# Recognition of an Amycolatopsis DUF6314 protein by a minibinder

The target was a DUF6314 domain-containing protein from Amycolatopsis.

Target sequence: MTGARELFARLPGEWRLRREMPGLARMSGTARFRELEPGVLHYREDGHLTLDDGQVLEVYREYHYRLEDQQIRICFAEPGPPRTLHVLRPGSTGSASDVHLCGPDTYTGHYEFTGEDTFTVRMRVTGPHKDYSILSGYERTTTRTAPTSLSTLDR

Starting binder sequence: MTFAEKVRLAEERARERLRTEPTVYAAVNMNPAGAPPNYIDLRFRLDEDGRLTAVFDNLPPADDPELVD

Here is the predicted structure of the unmutated complex.
Amino acid sequence: MTGARELFARLPGEWRLRREMPGLARMSGTARFRELEPGVLHYREDGHLTLDDGQVLEVYREYHYRLEDQQIRICFAEPGPPRTLHVLRPGSTGSASDVHLCGPDTYTGHYEFTGEDTFTVRMRVTGPHKDYSILSGYERTTTRTAPTSLSTLDR
Amino acid sequence: MTFAEKVRLAEERARERLRTEPTVYAAVNMNPAGAPPNYIDLRFRLDEDGRLTAVFDNLPPADDPELVD
Repeated sequence: MTGARELFARLPGEWRLRREMPGLARMSGTARFRELEPGVLHYREDGHLTLDDGQVLEVYREYHYRLEDQQIRICFAEPGPPRTLHVLRPGSTGSASDVHLCGPDTYTGHYEFTGEDTFTVRMRVTGPHKDYSILSGYERTTTRTAPTSLSTLDR
Repeated sequence: MTFAEKVRLAEERARERLRTEPTVYAAVNMNPAGAPPNYIDLRFRLDEDGRLTAVFDNLPPADDPELVD
């Protein structure tokens, strides 16, 4: 019931995003999951990152979420063969974690799907010249329960 | 140089390279000079309106990054 397929089916739509790099920067914006094809969602976030001096940068990020048998594969949205960031195998509590190795650096993600309309991501980045965390909170911005299921899209 | 000042320098350098490159990767040191470095990665591009935007963290670095210590 709370497996990968059900989780995947709940992602489409628009989410408010708040992100924090403790002691360094804060970001607020929106994230959107849109179906590209059956079993593939385009993830796009856009926002404003505010630095300690008040400087504001416009920021964005994209991924493709791919539904597999019992897991969700998050891939970088880039040309060429897809590269995996993390694979989510949600447990009974709706949590998942995975590790991505990028050269000498390690990107560890902890994903908590705390409700139908909320989830959080904690990213820890470590390496010879990296040691920081990024905390992201997502809240669905639509207050309706209107379905975004694949059966609706077949009409 | 504060982290914010380093980011501004990275943006300035990236904007020049973006005239000929589709994206520019920068590694910006969050720590002061002389301390062990702690880099965060930014990837700059121009949006469809020509404004500078960034992808903040978690991308693999490209060749020839703008390094800002």

All structures and binding effects described here were computed rather than measured.

## 1. Substitutions in strands 2 and 3

Together, N38->Q, R45->K and V55->F appeared highly detrimental to predicted binding. Binder Q38 kept a hydrogen bond to the backbone of target D131 but lost its packing there and against K130. Binder K45 lacked the arginine's hydrogen bond to target Y60, and F55 only grazed that ring, whereas valine had rested against both it and target R61. No single loss could be blamed, and the starting design remained the running best.

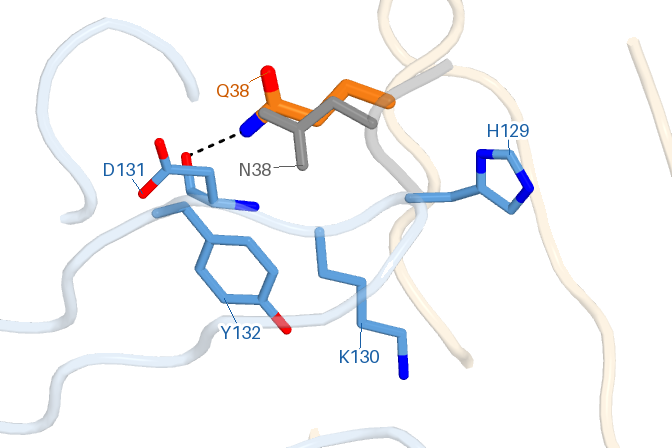
N38->Q near target H129, K130, D131 and Y132, with the old side chain gray, the new one orange and target residues blue. Here and below, any dashes link polar atoms that lie close in one sampled model; only those that persist from model to model count as bonds in the text.

## 2. Leucine in helix 1

The A4->L candidate was a worse predicted binder than the running best. Like alanine, leucine touched target L51 and D53, but a backbone hydrogen bond to target Q55 gave way to packing. Binder V7 also left target L51, and binder R8 lost its salt bridge to target D53. The larger side chain may have shifted the helix, and it was not kept.

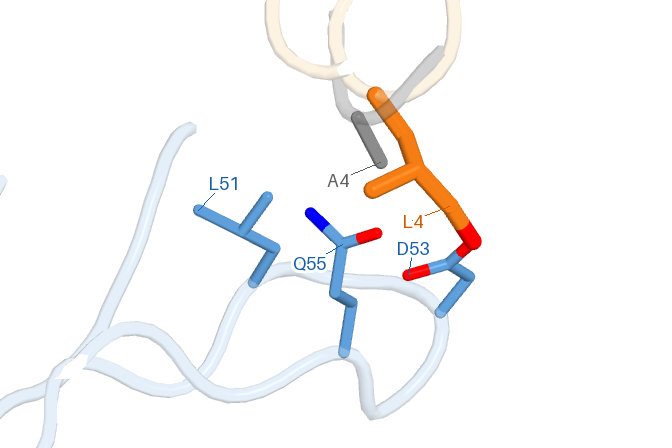
A4->L beside target L51, D53 and Q55.

## 3. Helix 1 and the loop after strand 3

With F3->N, N58->P and P60->M, binding was expected to be tighter than for the running best. At binder position 58, contact with target R61 and a hydrogen bond to target Y63 were exchanged for proline packing against target F76, L85 and Y107. Binder M60 kept contact with target R83 but not F76. In the helix, binder N3 gave up target L24 and made a backbone hydrogen bond to target D53.

A better fit between the loop and a largely nonpolar patch was a plausible cause, although this candidate isolated no substitution. All three were carried forward.

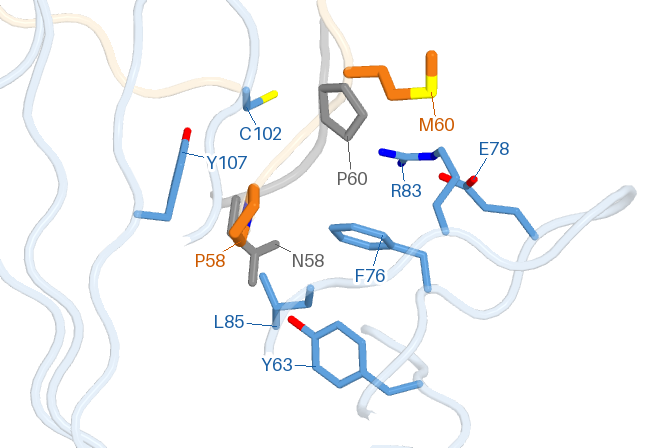
N58->P and P60->M among target Y63, F76, R83, L85 and Y107.

## 4. Phenylalanine at position 7

According to the prediction, the V7->F candidate bound worse than the running best. Valine in helix 1 had touched target L51, Q55 and L57, and the ring missed Q55. Binder L42 also lost target L57, although binder I40 gained target M21. The site seemed to suit a compact side chain, and valine stayed.

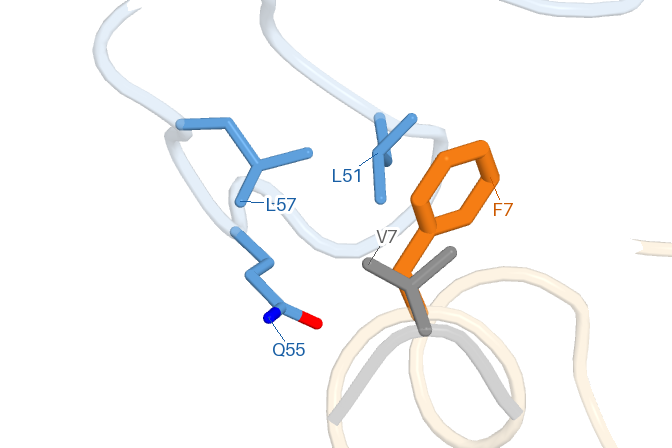
V7->F beside target L51, Q55 and L57.

## 5. A histidine and two leucines

The modelled complex carrying R8->H, F56->L and M60->L was about as tight as that of the running best. Binder H8 lost the arginine's hydrogen bond to target Q55. In strand 3, binder L56 held target M21 but not Y132, while binder L60 still met target R83. The leucines perhaps preserved enough packing, but none of the three substitutions was adopted.

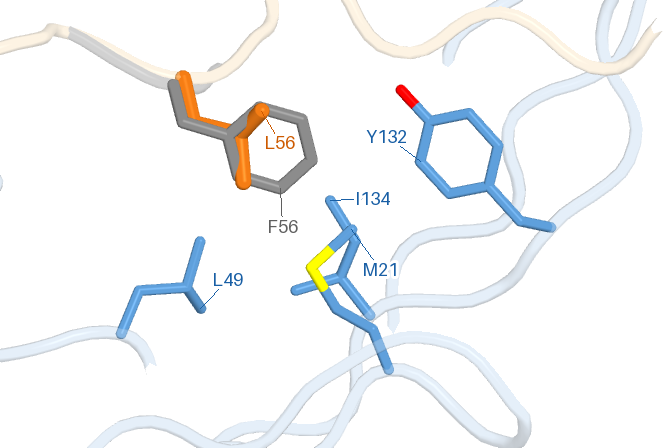
F56->L among target M21, L49, Y132 and I134.

## 6. An amide at position 57

The D57->N candidate was predicted to bind about as tightly as the running best. This loop aspartate had formed a salt bridge with target R61 and a hydrogen bond with target Y63. Asparagine instead made a backbone hydrogen bond to R61, bonded to target Y107 and lay against target I134. These contacts may have offset the lost charge pair. Aspartate was retained.

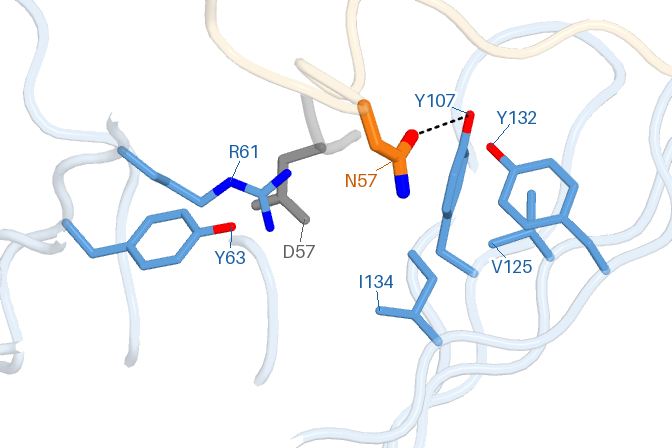
D57->N near target R61, Y63, Y107 and I134.

## 7. Two charges and a ring

The combination of N3->E, N38->R and P58->F appeared severely detrimental to computed binding. The binder could not be placed reliably on the target, so no new contacts were available to explain the result. The replaced residues had engaged three separate target regions, around D53, D131 and L85. All three stayed in the running best.

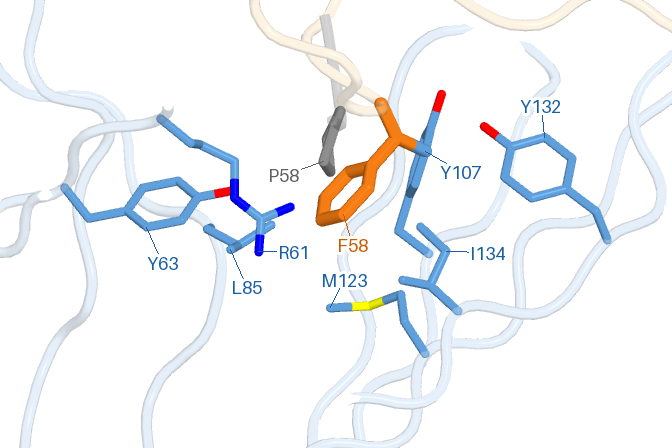
P58->F with target R61, Y63, L85 and Y107.

## 8. Histidine in strand 3

In the model, the T53->H candidate was about as good a binder as the running best. Threonine had leaned on target Y60, and histidine did the same while also reaching target E58. The added contact brought no evident benefit, and threonine remained.

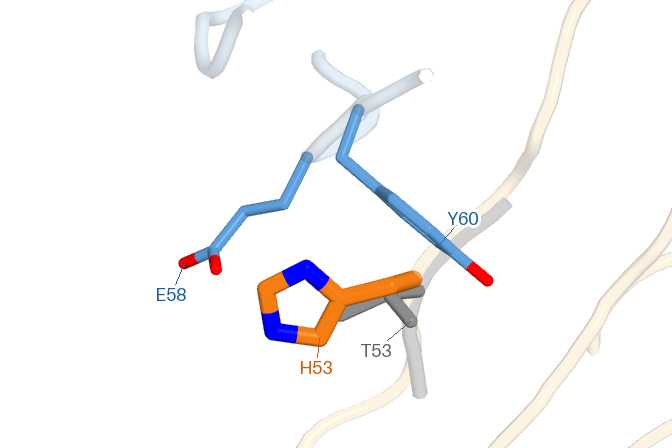
T53->H beside target E58 and Y60.

## 9. Positions 43, 51 and 54

With R43->K, R51->T and A54->H, binding was expected to be looser than for the running best. The binder's two arginines had only brushed target E78 and E58, and their replacements made no lasting contact. Binder A54, however, had paired its backbone with target E58 and Y60, and histidine replaced those hydrogen bonds with packing against target V59 and Y60. Disrupted strand pairing was a likely but unproven cause, and the set was dropped.

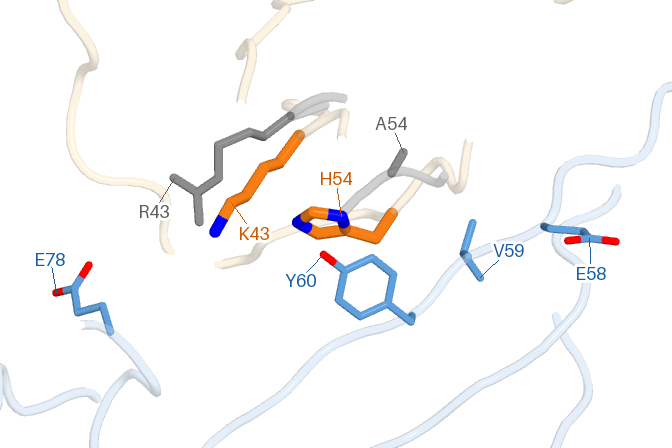
A54->H and R43->K with target E58, V59, Y60 and E78.

## 10. Methionine at position 56

By the prediction, the F56->M candidate bound much as the running best did. Methionine kept contact with target M21 and exchanged target Y132 for L49, while binder R45 lost its hydrogen bond to target Y60. As with leucine earlier, a nonaromatic hydrophobic side chain seemed adequate here. Phenylalanine nevertheless stayed.

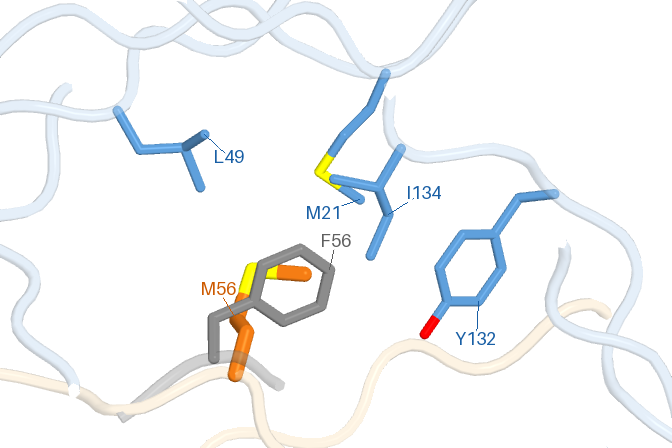
F56->M among target M21, L49, Y132 and I134.

## 11. Phenylalanine at position 3

The complex carrying N3->F was computed to be tighter than that of the running best. Asparagine had offered a backbone hydrogen bond to target D53, whereas the restored ring covered target L24 and L51. Binder A4 regained target L51, and binder R8 recovered its salt bridge to target D53.

Burying the two leucines probably helped, and the reversal suggested that the gain in candidate 3 had come from the loop substitutions. This candidate became the running best.

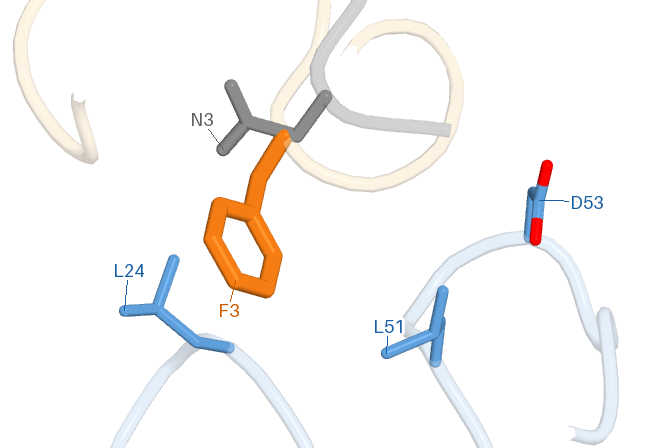
N3->F beside target L24, L51 and D53.

## 12. Three loop substitutions

The candidate with D57->W, L59->E and P61->S was predicted to bind less tightly than the running best. Binder W57 reached target R19 and M21 but lost a hydrogen bond to target Y132, and binder S61 gave up the proline's contact with target C102. Binder L59 had nestled among target L85, Y107 and M123. Glutamate there formed a salt bridge with target R61, but may have paid for bringing charge into nonpolar surroundings. None of the three was kept.

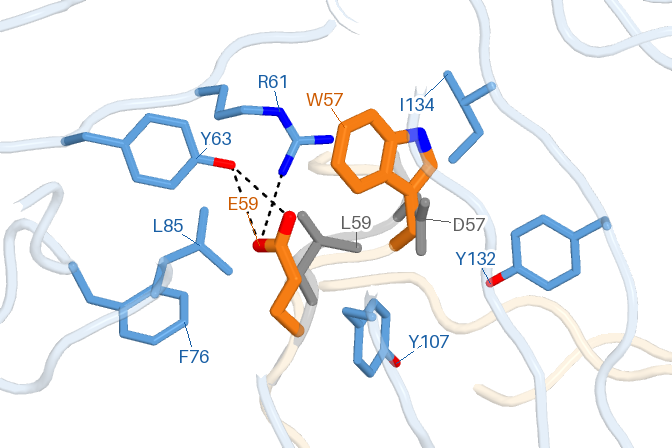
L59->E and D57->W among target R61, Y63, L85, Y107 and I134.

## 13. Three conservative substitutions

Jointly, I40->V, D57->E and L67->V appeared very damaging to predicted binding. Binder V40 still touched target M21 and Y132, and position 67 had no persistent target contact before or after. Binder E57, however, lost the aspartate's hydrogen bonds to target R61 and Y132, and binder L59 came away from target L85 and Y107. The longer acid may have displaced the loop, though it was not tested alone. The running best was unchanged.

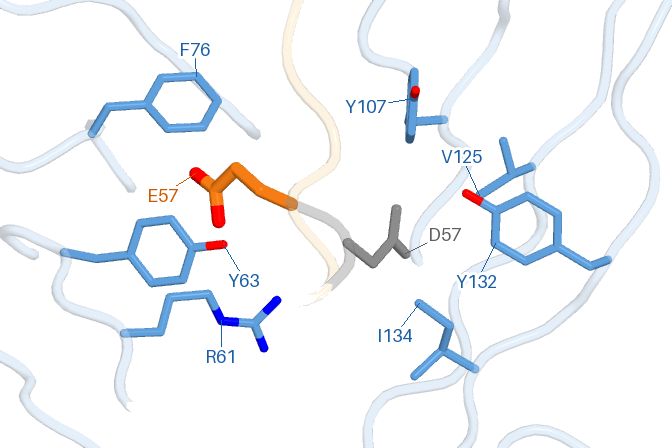
D57->E near target R61, F76, Y107 and Y132.

## 14. Glutamate in strand 2

The D41->E candidate was a far worse predicted binder than the running best. The salt bridge to target K130 survived, but binder Y39 lost its backbone hydrogen bond to that lysine. Binder D57 also lost its backbone bond to target R61 and its packing against target Y132. One extra methylene apparently disturbed the surrounding fit, and aspartate stayed.

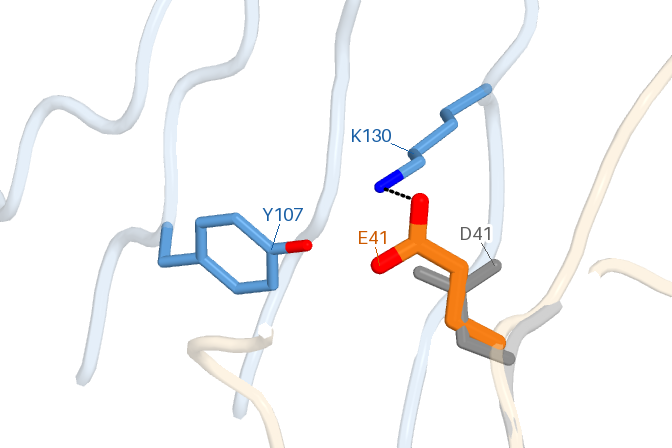
D41->E with target Y107 and K130.

## 15. Helix 1 and position 41

With F3->V, A4->K and D41->N, binding was expected to be much looser than for the running best. Binder V3 lost target L24 and scarcely reached L51, which binder positions 4 and 7 also ceased to touch. Binder N41 reduced the salt bridge with target K130 to a hydrogen bond. Either region could have driven the decline, and the set was discarded.

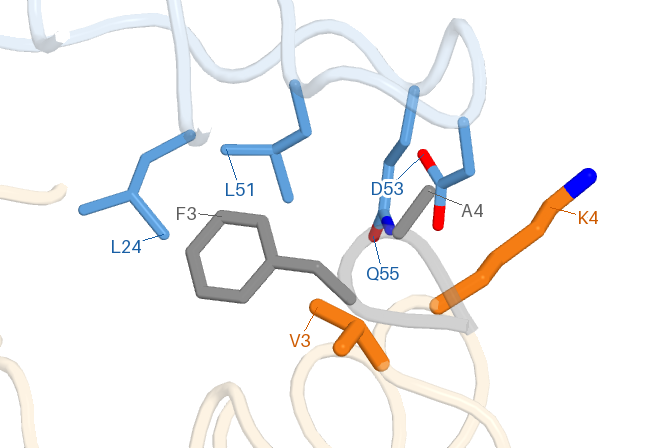
A4->K and F3->V beside target L24, L51, D53 and Q55.

## 16. A hydroxyl at position 55

According to the prediction, the V55->T candidate bound worse than the running best. Valine in strand 3 had lain against target Y60 and R61, whereas the similarly shaped threonine hydrogen-bonded to the Y60 backbone. Binder D57 also lost its bonds to target R61 and Y132. Compact nonpolar packing seemed worth more here than the new polar contact, and valine remained.

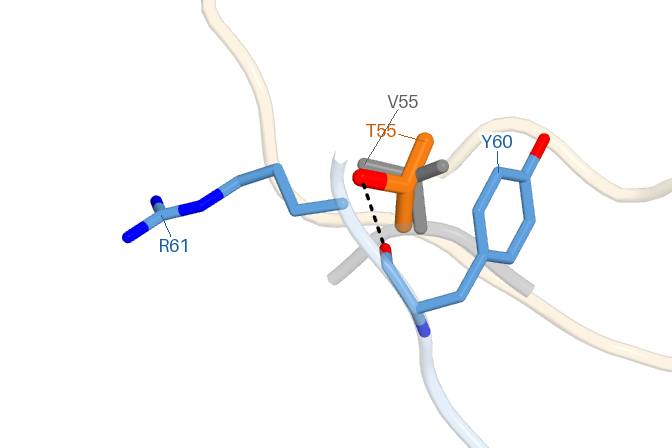
V55->T beside target Y60 and R61.

## 17. Two aromatics and an isoleucine

The modelled complex carrying D57->Y, L59->I and P61->W was about as tight as that of the running best. Binder Y57 kept the backbone bond to target R61 and added a hydrogen bond to target R19, while binder W61 met target G103 and P104 in place of C102. Binder I59 stayed against target L85 and Y107. Its nonpolar character may have explained the contrast with candidate 12, although the other two positions also differed. The set was not adopted.

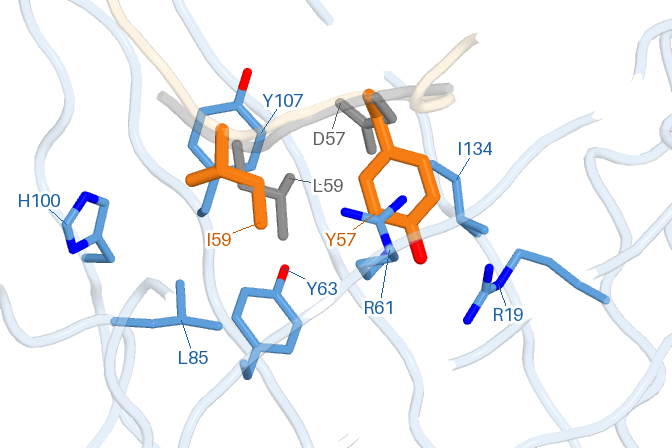
L59->I and D57->Y among target R19, R61, L85, H100 and Y107.

## 18. A tyrosine and two glutamates

The candidate with P37->Y, D41->E and D57->E was predicted to bind far less tightly than the running best. Binder Y37 touched target H129 as proline had, but binder E57 lost its hydrogen bonds and only skimmed target R61 and Y63. Binder E41 again kept its salt bridge to target K130 while binder Y39 lost its backbone bond there. Given candidate 14, D41->E alone might have accounted for the decline. Nothing was carried forward.

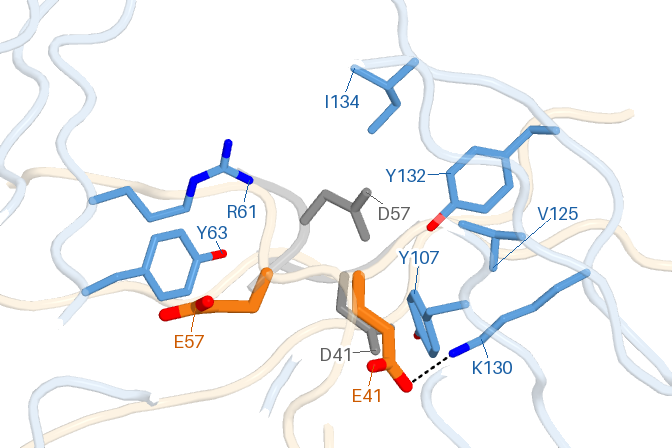
D57->E and D41->E with target R61, Y63, K130 and Y132.

## The final design and the target's preferences

Candidate 11 was the best overall, with far better predicted binding than the starting design, from which it differed only by N58->P and P60->M.

Final binder sequence: MTFAEKVRLAEERARERLRTEPTVYAAVNMNPAGAPPNYIDLRFRLDEDGRLTAVFDPLMPADDPELVD

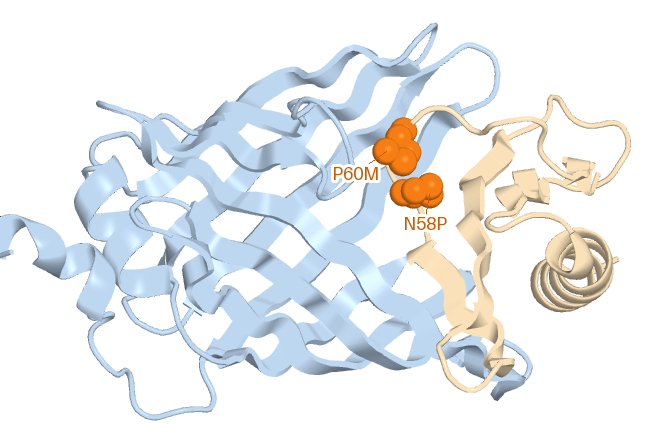
The whole final complex, with the target pale blue, the binder pale orange and the side chains changed by N58->P and P60->M as orange spheres.

In the confidently modelled final interface, binder L59 rather than P58 lay against target L85 and Y107, while binder M60 and P61 met target F76 and C102. The new proline may therefore have acted by shaping the loop.

The predictions favored that loop with a hydrophobic residue at binder position 59. In helix 1, they favored phenylalanine at 3 over target L24 and L51, with small nonpolar residues at 4 and 7. In strand 3, they favored alanine at 54 with its backbone pairing intact, valine at 55 against target Y60, and a hydrophobic residue at 56 against target M21. In strand 2, they favored aspartate at 41 opposite target K130, alongside the hydrogen bonds of binder N38 and Y39.

Binder position 57 accepted aspartate, asparagine or, in combination, tyrosine. Glutamate at 57 or 59 appeared only in combinations predicted to bind worse. The changes that the predictions most clearly disfavored were added bulk at 4 or 7, a hydroxyl at 55 and a longer acid at 41.